# Reading a Helical Minibinder Against a Bacterial Nucleotidyltransferase

The target is a nucleotidyltransferase from Bacteria candidate phyla; the sequence shown may be one domain of it.

Target sequence: MNNALESITDDFNKALNRLSEALELAPTRIHKDATIQRFEFCFELSWKTIKLFLNNQGIECKSPRDCFRRAADYGLIDNPARWFDFLDARNLIAHTYNIKTADKIYKKAAIFRKNAQKLLNELKEQ

Starting binder, 63 residues: MTKEELEEGIATYRRLYREKGYSEEEAIFRTFRTLFAQVFNIENFEVKMELFDFLLERAEELV

This is the structural model for those sequences.
Amino acid sequence: MNNALESITDDFNKALNRLSEALELAPTRIHKDATIQRFEFCFELSWKTIKLFLNNQGIECKSPRDCFRRAADYGLIDNPARWFDFLDARNLIAHTYNIKTADKIYKKAAIFRKNAQKLLNELKEQ
Amino acid sequence: MTKEELEEGIATYRRLYREKGYSEEEAIFRTFRTLFAQVFNIENFEVKMELFDFLLERAEELV
């Protein structure tokens, strides 16, 4: 793993720890908003880390969806459809929150955290 | 961006959201959502993490 990939992977790990901590808080409105913000940041780091890893292997991907598809082909993740669902949740953040939308994203953030940890472990083994 | 600038932002956005007709409670939530989005755009990873932590702590105090 080169220095740039090590750096972004380390940042991804630190961000994922903060998401995990937020998910452990009582699910108040402000704690859910904080968790959603951390999910958004972790999600961006996840696909950008994948992009850099694949680029180092001679594989280019230009969008989150393309990067998840190619990551699955490479063996970094086992289910790209689940990651498309995380992308949908991330895209909902761009709209004004209401309780229903925030709850949907919060639940996805918990599922994302487990899948992101598996991805991070796989990246470290490479 | 600094913690002082974020404190000024808390006061400023709470006032602006109240002026738009939001309740005090709703103005607070909208204020922090606005400030979280601003911190998200900071490039320096360590500064970003520190300011996310700061905003959460301040939000917990006001809600």
């Amino acid at each position: 793993m080169n220095n740039a990939l090590e750096s972004i992977t380390d940042d991804f790990n630190k961000a994922l720890n903060r998401l995990s901590e937020a998910l452990e808080l009582a699910p108040t409105r402000i704690h859910k908003d904080a968790t959603i913000q951390r999910f958004e940041f972790c999600f961006e780091l996840s696909w950008k880390t994948i992009k850099l890893f694949l680029n180092n292997q001679g594989i280019e991907c230009k969008s989150p969806r393309d990067c998840f598809r190619r990551a699955a082909d490479y063996g970094l993740i086992d289910n790209p459809a689940r990651w498309f669902d995380f992308l949908d949740a991330r895209n909902l953040i761009a709209h004004t929150y209401n309780i229903k939308t925030a709850d949907k994203i919060y639940k996805k953030a918990a599922i994302f955290r487990k899948n992101a940890q598996k991805l991070l472990n796989e990246l470290k083994e490479q | 961006m600094t913690k002082e600038e974020l404190e000024e932002g808390i006061a400023t956005y709470r006032r602006l959201y109240r002026e738009k007709g939001y309740s005090e409670e709703e103005a607070i939530f909208r204020t922090f959502r606005t400030l979280f989005a601003q911190v998200f755009n900071i490039e320096n990873f360590e500064v970003k993490m520190e300011l996310f932590d700061f905003l959460l702590e301040r939000a917990e105090e006001l809600v």

Every structure and every effect on binding described here was computed by a prediction model, so treat them as reasonable guesses, not measurements.

## Phe52 to Tyr and Leu56 to Val

Benchmarked against the starting design, the candidate with Phe52 to Tyr and Leu56 to Val was predicted to rank far lower for binding, so the start remained the best design so far. Both residues sit on the binder's third helix. Phe52 packed against the target's Gln37 and Phe41, while its backbone hydrogen-bonded to the target's Arg38; Leu56 covered the target's Ala34. The model could not place the changed side chains reliably. Valine is smaller than leucine and may have filled its spot less well.

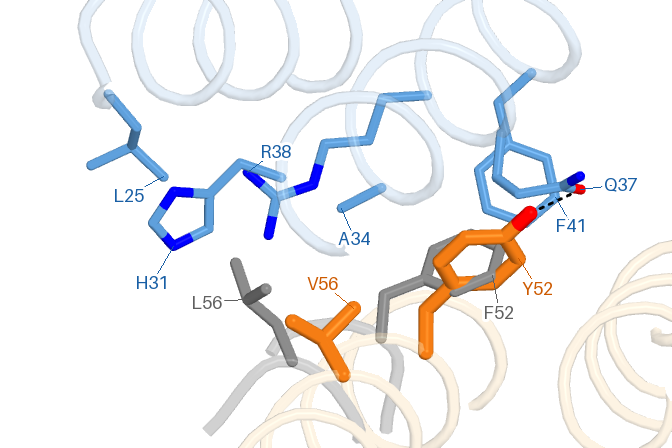
Phe52 to Tyr and Leu56 to Val, near target residues Gln37, Arg38, Phe41 and Ala34; old side chains are gray, new ones orange and target residues blue. The close-ups each come from a single predicted structure, whose polar contacts are dashed; the discussion ignores those that don't recur across predictions.

## Phe40 to Lys, Asp53 to Gln and Leu56 to Gln

Binding with Phe40 to Lys, Asp53 to Gln and Leu56 to Gln was predicted to worsen greatly, and the candidate was dropped. Phe40, on the second helix, had packed on the target's Glu40 and Phe41. Asp53, on the third, had formed salt bridges with the target's Arg18 and Arg38, and Leu56 had again covered Ala34. No trustworthy arrangement replaced these contacts. One likely problem is that glutamine has no charge to offer the two arginines.

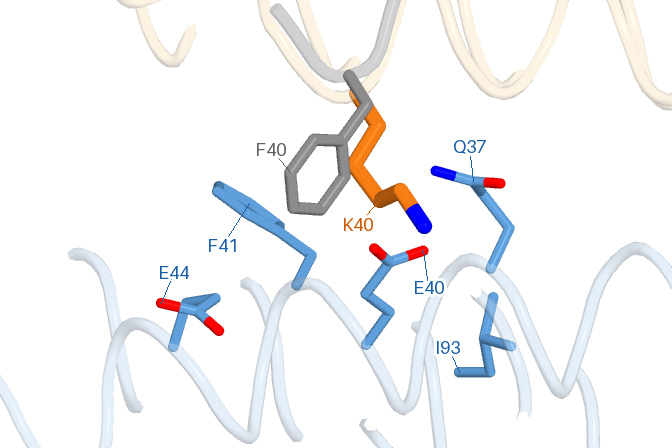
Phe40 to Lys, laid onto the earlier design's pose, near target residues Glu40, Phe41 and Glu44.

## Arg30 to Phe, Asp53 to Glu and Glu60 to Asp

In this binder, combining Arg30 to Phe, Asp53 to Glu and Glu60 to Asp was predicted to reduce binding greatly; the best design so far did not change. Arg30, on helix two, had no steady contact with the target. Asp53 bridged the target's Arg18 and Arg38, and Glu60, late in helix three, hydrogen-bonded to and packed on the target's His31. The new placements were uncertain. Both acidic positions kept their charge, so side-chain length may matter there too.

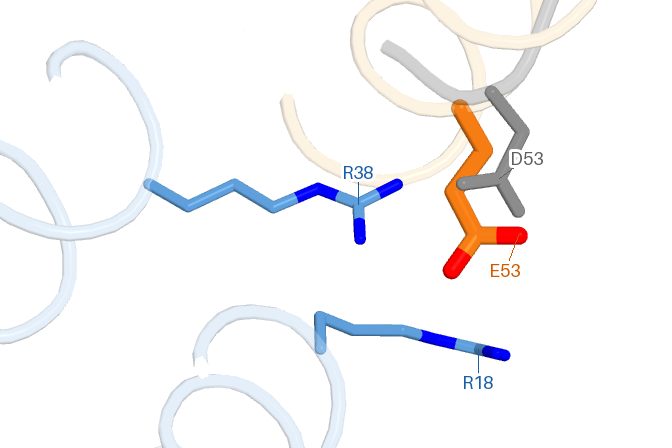
Asp53 to Glu, near target residues Arg18 and Arg38.

## Met49 to Gln and Phe52 to Met

Binding was evaluated for Met49 to Gln and Phe52 to Met, which was predicted to hurt it badly, so neither change was kept. Met49, on the third helix, had packed on the target's Arg18 and Phe41, beside Phe52's contacts with Gln37 and Phe41. The model gave no dependable pose for the pair. Perhaps a polar glutamine suited the target's Phe41 less than methionine had.

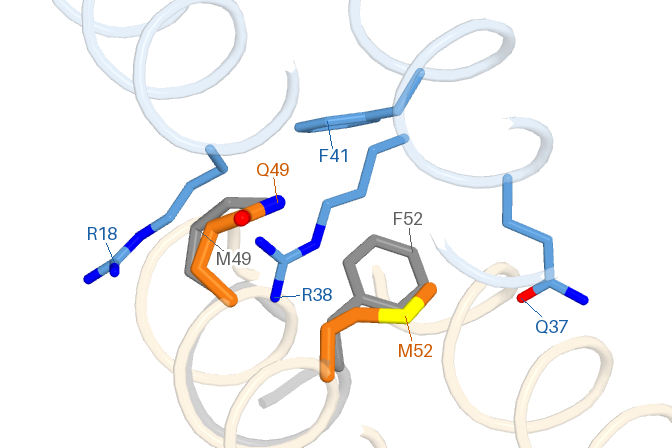
Met49 to Gln and Phe52 to Met, near target residues Arg18, Gln37, Arg38 and Phe41.

## Arg33 to Lys, Phe52 to Arg and Glu60 to Ala

Benchmarked against the best design so far, the candidate with Arg33 to Lys, Phe52 to Arg and Glu60 to Ala was predicted to rank far lower, and the earlier design stood. Arg33, on helix two, had packed on the target's Tyr97; Phe52 had sat against Gln37 and Phe41; Glu60 had engaged His31. Where the new side chains would go remained unclear. Arginine at position 52 puts a positive charge near the target's own Arg38, which probably did not help.

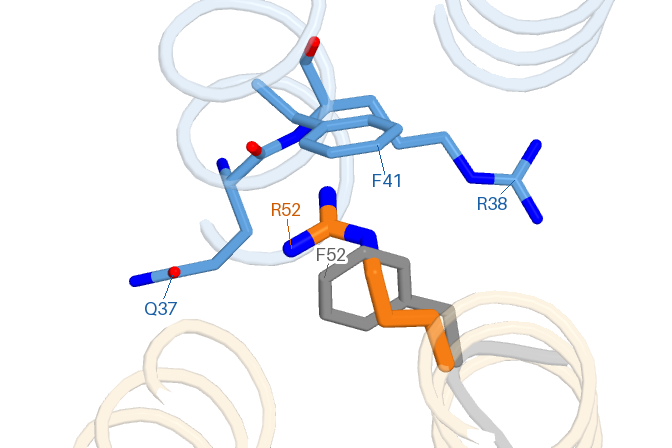
Phe52 to Arg, near target residues Gln37, Arg38 and Phe41.

## Asp53 to Ser and Glu60 to Gln

Binding with Asp53 to Ser and Glu60 to Gln was predicted to worsen greatly, leaving the best design so far in place. Before the changes, Asp53 paired with the target's Arg18 and Arg38, and Glu60 met His31. Afterwards the model had no firm answer for either. Serine is polar but uncharged, so it could not have kept the salt bridges, a plausible part of the loss.

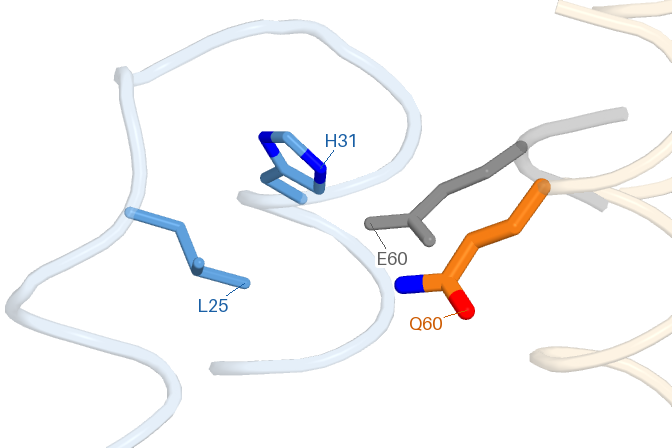
Glu60 to Gln, near target residues Leu25 and His31.

## Ile28 to Val and Ala59 to Gly

In this binder, pairing Ile28 to Val with Ala59 to Gly was predicted to improve binding, and the candidate became the best design so far. Residue 28, on helix two, had no steady target contact before or after. Ala59, on helix three, had packed on the target's Ile30; glycine, with no side chain beyond a hydrogen, only grazed it. These contacts do not explain the gain.

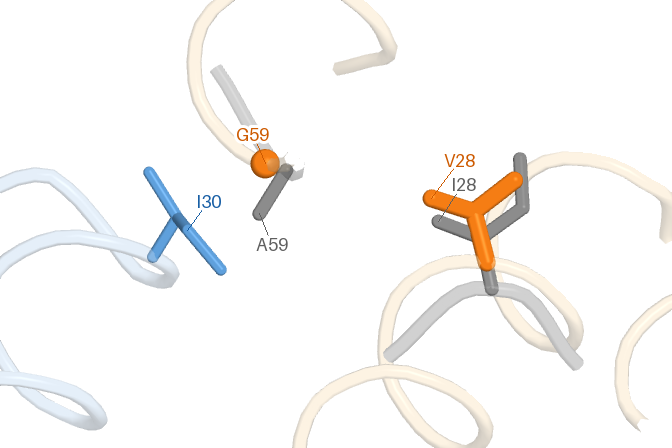
Ile28 to Val and Ala59 to Gly, near target residue Ile30.

## Glu46 to Asp and Phe52 to Tyr

Binding was evaluated for Glu46 to Asp and Phe52 to Tyr, which was predicted to leave it about the same, so the changes were not carried forward. Glu46, on helix three, had bridged the target's Lys14 while lying close to the like-charged Asp11; Asp46 made no steady contact. Tyr52 kept the packing on Gln37 and Phe41 and the backbone hydrogen bond to Arg38. Keeping an aromatic ring probably helped preserve that packing. The binder's Phe40 also picked up the target's Glu44.

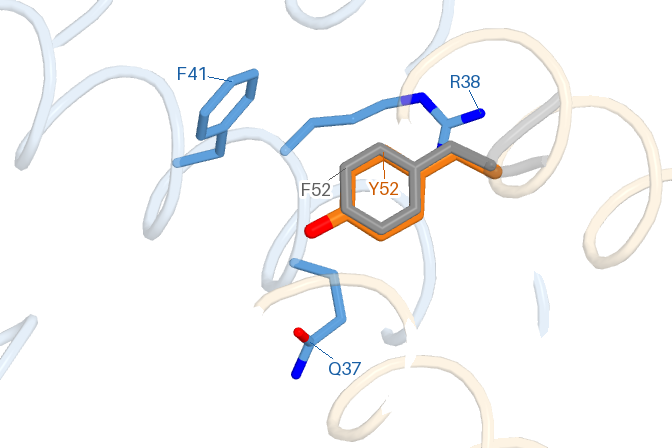
Phe52 to Tyr, near target residues Gln37, Arg38 and Phe41.

## Phe40 to Leu, Lys48 to Arg and Asp53 to Pro

Benchmarked against the best design so far, the candidate with Phe40 to Leu, Lys48 to Arg and Asp53 to Pro was predicted to rank far lower and was set aside. Phe40 had packed on the target's Glu40 and Phe41, Lys48 on Phe41 from helix three, and Asp53 had bridged Arg18 and Arg38. The new pose was not reliable. Proline carries no charge and tends to disrupt helices, so it is a reasonable suspect, though not an isolated one.

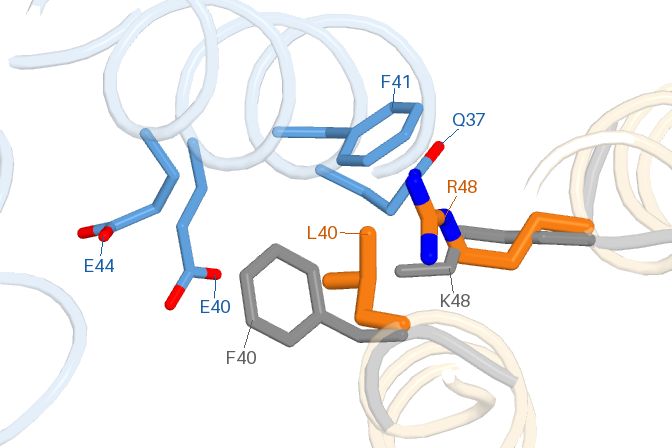
Phe40 to Leu and Lys48 to Arg, laid onto the earlier design's pose, near target residues Gln37, Glu40, Phe41 and Glu44.

## Phe29 to Trp and Phe45 to Trp

Binding with Phe29 to Trp and Phe45 to Trp was predicted to worsen greatly, and both phenylalanines stayed. Phe29, on helix two, had packed on the target's Arg29 and Ile30. Phe45, at the start of helix three, had packed on Asp11, Lys14 and Phe41. The model settled on no clear position for either tryptophan. They are bulkier than phenylalanine and may not have fitted.

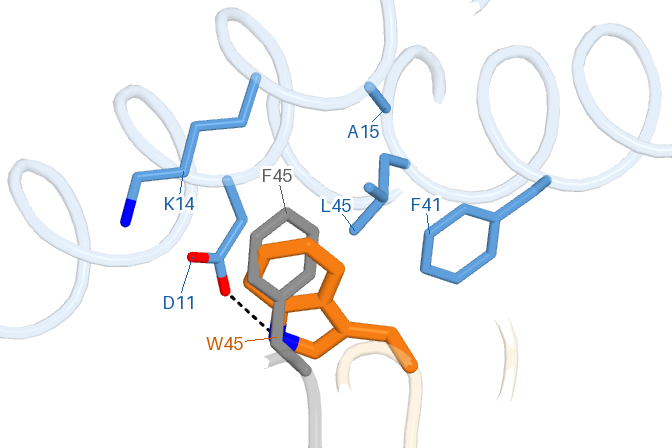
Phe45 to Trp, near target residues Asp11, Lys14, Ala15 and Phe41.

## Glu26 to Gln, Phe36 to Gln and Asp53 to Ser

In this binder, the combination of Glu26 to Gln, Phe36 to Gln and Asp53 to Ser was predicted to reduce binding greatly, so it went no further. On helix two, Gln26 lost the salt bridge to the target's Arg29, and Gln36 kept Gln37 but lost Asp33 and Ala34. On helix three, Ser53 just grazed Arg38. Phe52's backbone hydrogen bond to Arg38 also disappeared. Removing two negative charges that had faced target arginines likely contributed.

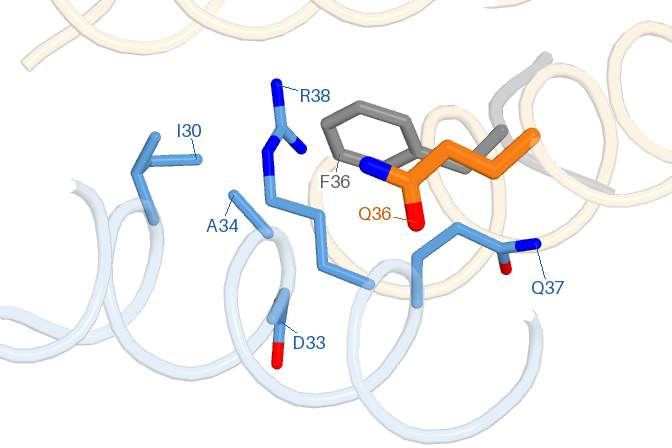
Phe36 to Gln, near target residues Asp33, Ala34 and Gln37.

## Phe36 to Tyr and Glu46 to Asp

Binding was evaluated for Phe36 to Tyr and Glu46 to Asp, which was predicted to help it, and this candidate became the best design so far. Tyr36 kept the target's Ala34 and Gln37 but gave up Asp33. Asp46 lost the salt bridge to Lys14, along with the close approach to Asp11. The binder's Phe32 and Val63 also let go of Ile30. Fewer contacts with a better ranking is a puzzle the contacts do not resolve.

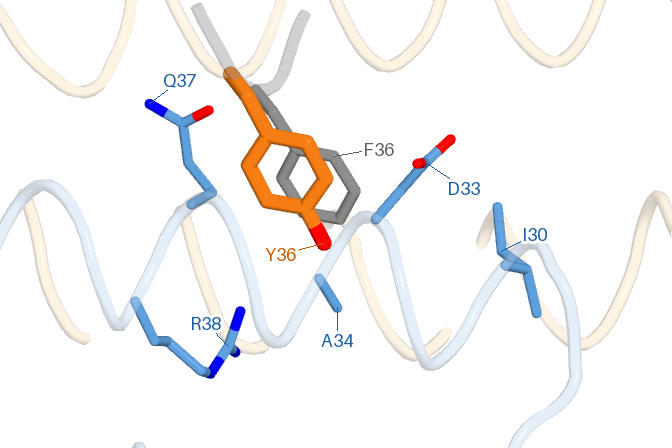
Phe36 to Tyr, near target residues Asp33, Ala34 and Gln37.

## Glu26 to Lys, Phe45 to Tyr and Leu56 to Tyr

Benchmarked against the best design so far, the candidate with Glu26 to Lys, Phe45 to Tyr and Leu56 to Tyr was predicted to rank far lower, and was not adopted. Glu26 had bridged the target's Arg29; Phe45 had packed on Asp11, Lys14, Ala15 and Phe41; Leu56 had only light contacts, including Leu25 and Ala34. The changed residues had no convincing placement. Lysine at 26 would swap attraction to Arg29 for repulsion, a likely handicap.

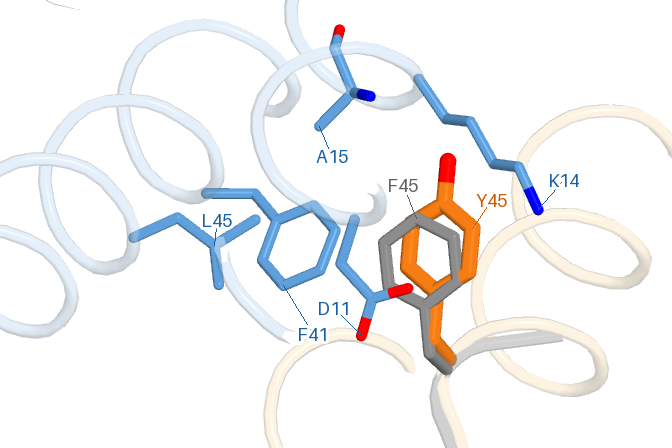
Phe45 to Tyr, laid onto the earlier design's pose, near target residues Asp11, Lys14, Ala15 and Phe41.

## Ala37 to Phe and Phe40 to Val

Binding with Ala37 to Phe and Phe40 to Val was predicted to worsen greatly, and the best design so far was retained. Residue 37, on helix two, touched nothing steadily on the target in either form. Val40 still met the target's Phe41 but lost Glu40, perhaps because it is smaller than phenylalanine. New contacts from Leu56 to Leu25 and from Val63 to Ile30 did not rescue the ranking.

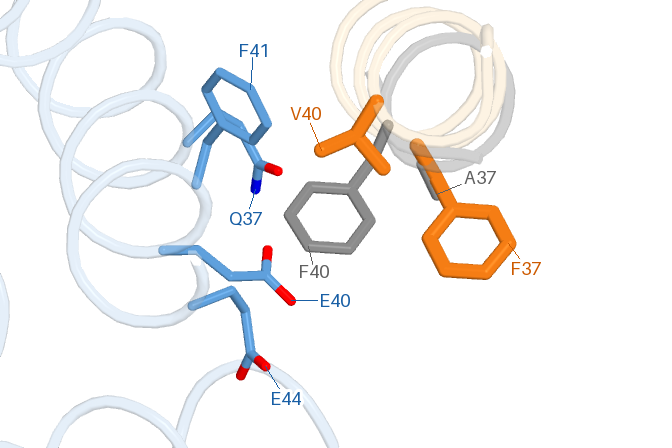
Phe40 to Val and Ala37 to Phe, near target residues Gln37, Glu40, Phe41 and Glu44.

## Thr12 to Arg, Phe29 to Tyr and Gln38 to Glu

In this binder, joining Thr12 to Arg, Phe29 to Tyr and Gln38 to Glu was predicted to improve binding, and all three changes were carried forward. Residue 12, on helix one, and residue 38, on helix two, lacked steady target contacts throughout. Tyr29 still packed on the target's Arg29 and Ile30, plausibly because it keeps the aromatic ring. Elsewhere, the binder's Phe32 gained Ile30, Arg33 gained Asp33 and Leu56 gained Leu25. Which change mattered most is unknown.

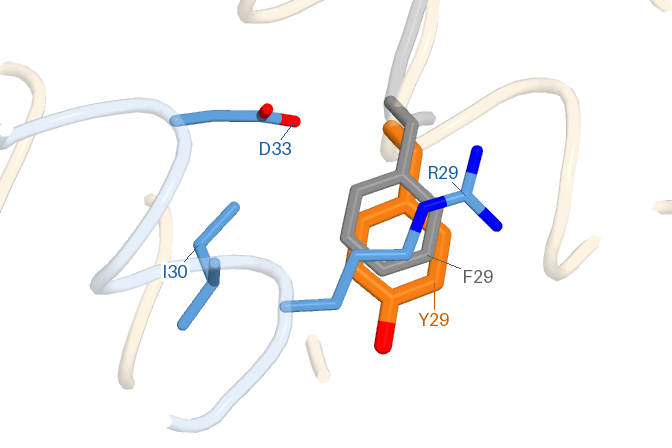
Phe29 to Tyr, near target residues Arg29, Ile30 and Asp33.

## Phe52 to Val and Asp53 to Ala

Binding was evaluated for Phe52 to Val and Asp53 to Ala, which was predicted to hurt it badly, so the previous design held its place. Phe52 had packed on the target's Phe41, with its backbone bonded to Arg38, and Asp53 had bridged Arg18 and Arg38. The model was unsure of the new pose. Alanine cannot form a salt bridge, which probably cost something here.

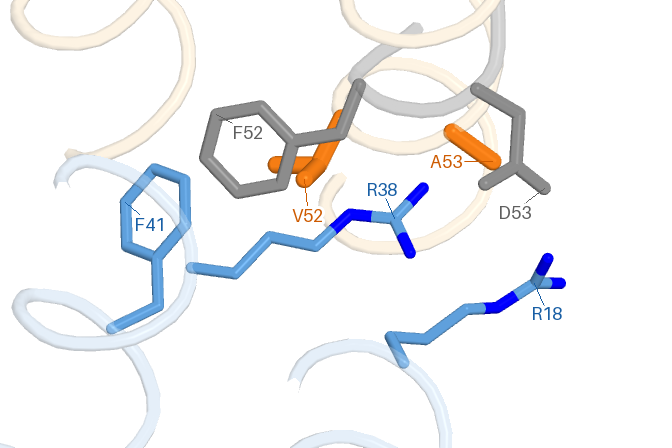
Phe52 to Val and Asp53 to Ala, near target residues Arg18, Arg38 and Phe41.

## Met49 to Ala and Val63 to Ile

Benchmarked against the best design so far, the candidate with Met49 to Ala and Val63 to Ile was predicted to rank far lower and was discarded. Ala49 still touched the target's Arg18 but no longer reached Phe41, as might be expected of so small a side chain. Ile63, in the loop at the binder's end, packed on Ile30 just as valine had, while the binder's Phe32 lost that residue.

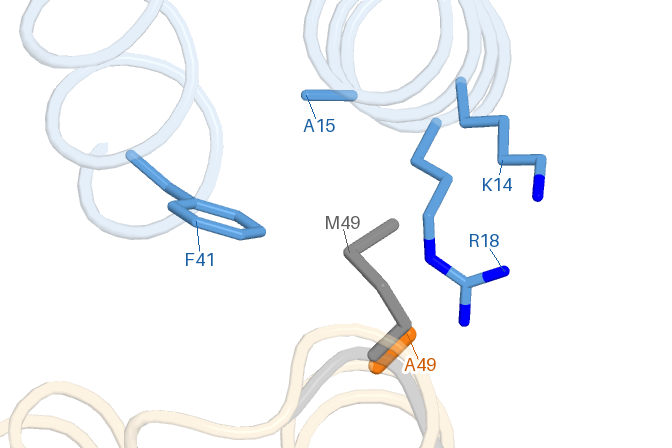
Met49 to Ala, near target residues Lys14, Ala15, Arg18 and Phe41.

## Tyr29 to Ser, Arg33 to Asn and Phe45 to Val

Binding with Tyr29 to Ser, Arg33 to Asn and Phe45 to Val was predicted to worsen greatly, and none was kept. Ser29 swapped packing on the target's Arg29 and Ile30 for a hydrogen bond to Asp33. Asn33 also hydrogen-bonded to Asp33, but lost the salt bridge there and the contacts with Tyr97. Val45 lost Lys14. Asp46 regained a salt bridge to Lys14, while Glu26 lost its own to Arg29. Smaller side chains at 29 and 45 probably left less packing.

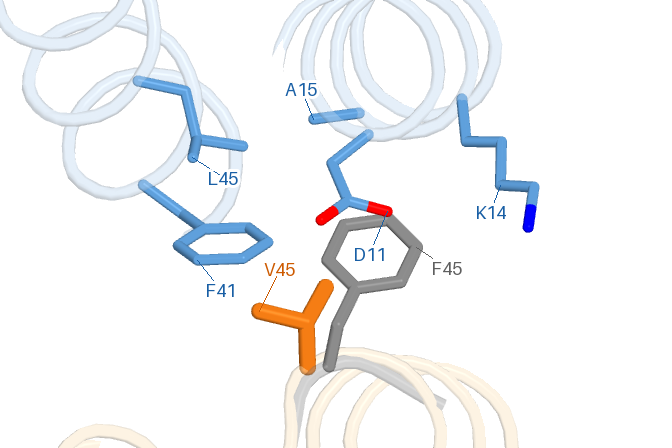
Phe45 to Val, near target residues Asp11, Lys14, Ala15 and Phe41.

## The best design overall

The best design was therefore the one that combined Ile28 to Val, Ala59 to Gly, Phe36 to Tyr, Glu46 to Asp, Thr12 to Arg, Phe29 to Tyr and Gln38 to Glu. It was predicted to bind far better than the start, with a confidently modelled interface.

Final binder: MTKEELEEGIARYRRLYREKGYSEEEAVYRTFRTLYAEVFNIENFDVKMELFDFLLERGEELV

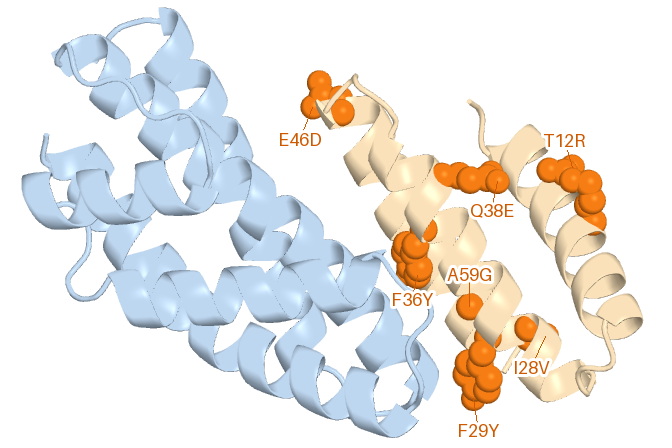
The whole final complex, with the target in pale blue, the binder in pale orange and the side chains that differ from the start as orange spheres.

## What this target wants from a binder

The predictions favor two neighboring helices that present aromatic and greasy side chains, framed by well-placed charges. Around the target's Phe41, they favor Phe at 40 and 45, Met at 49, and Phe at 52, where Tyr also seemed tolerable. Every other replacement tried at these four positions came in a candidate that ranked far worse, though always alongside other changes. Nearer the target's Ile30 and Ala34, Tyr served well at 29 and 36, and Leu remained the choice at 56.

Charge matters as well. Asp53 faces the target's Arg18 and Arg38, and none of its replacements, even Glu, appeared in a successful candidate. Glu26 opposite Arg29, Glu60 beside His31 and Arg33 near Asp33 and Tyr97 also look worth keeping, with the same caution about combined changes. Position 46 is more forgiving, since Asp was accepted there.

The predictions advise against putting charged or small side chains into the aromatic patch, removing the acids that face arginines, or assuming that a bulkier ring will pack better. They also warn against counting contacts alone: two of the improved candidates gained rank without an explanation in their contacts.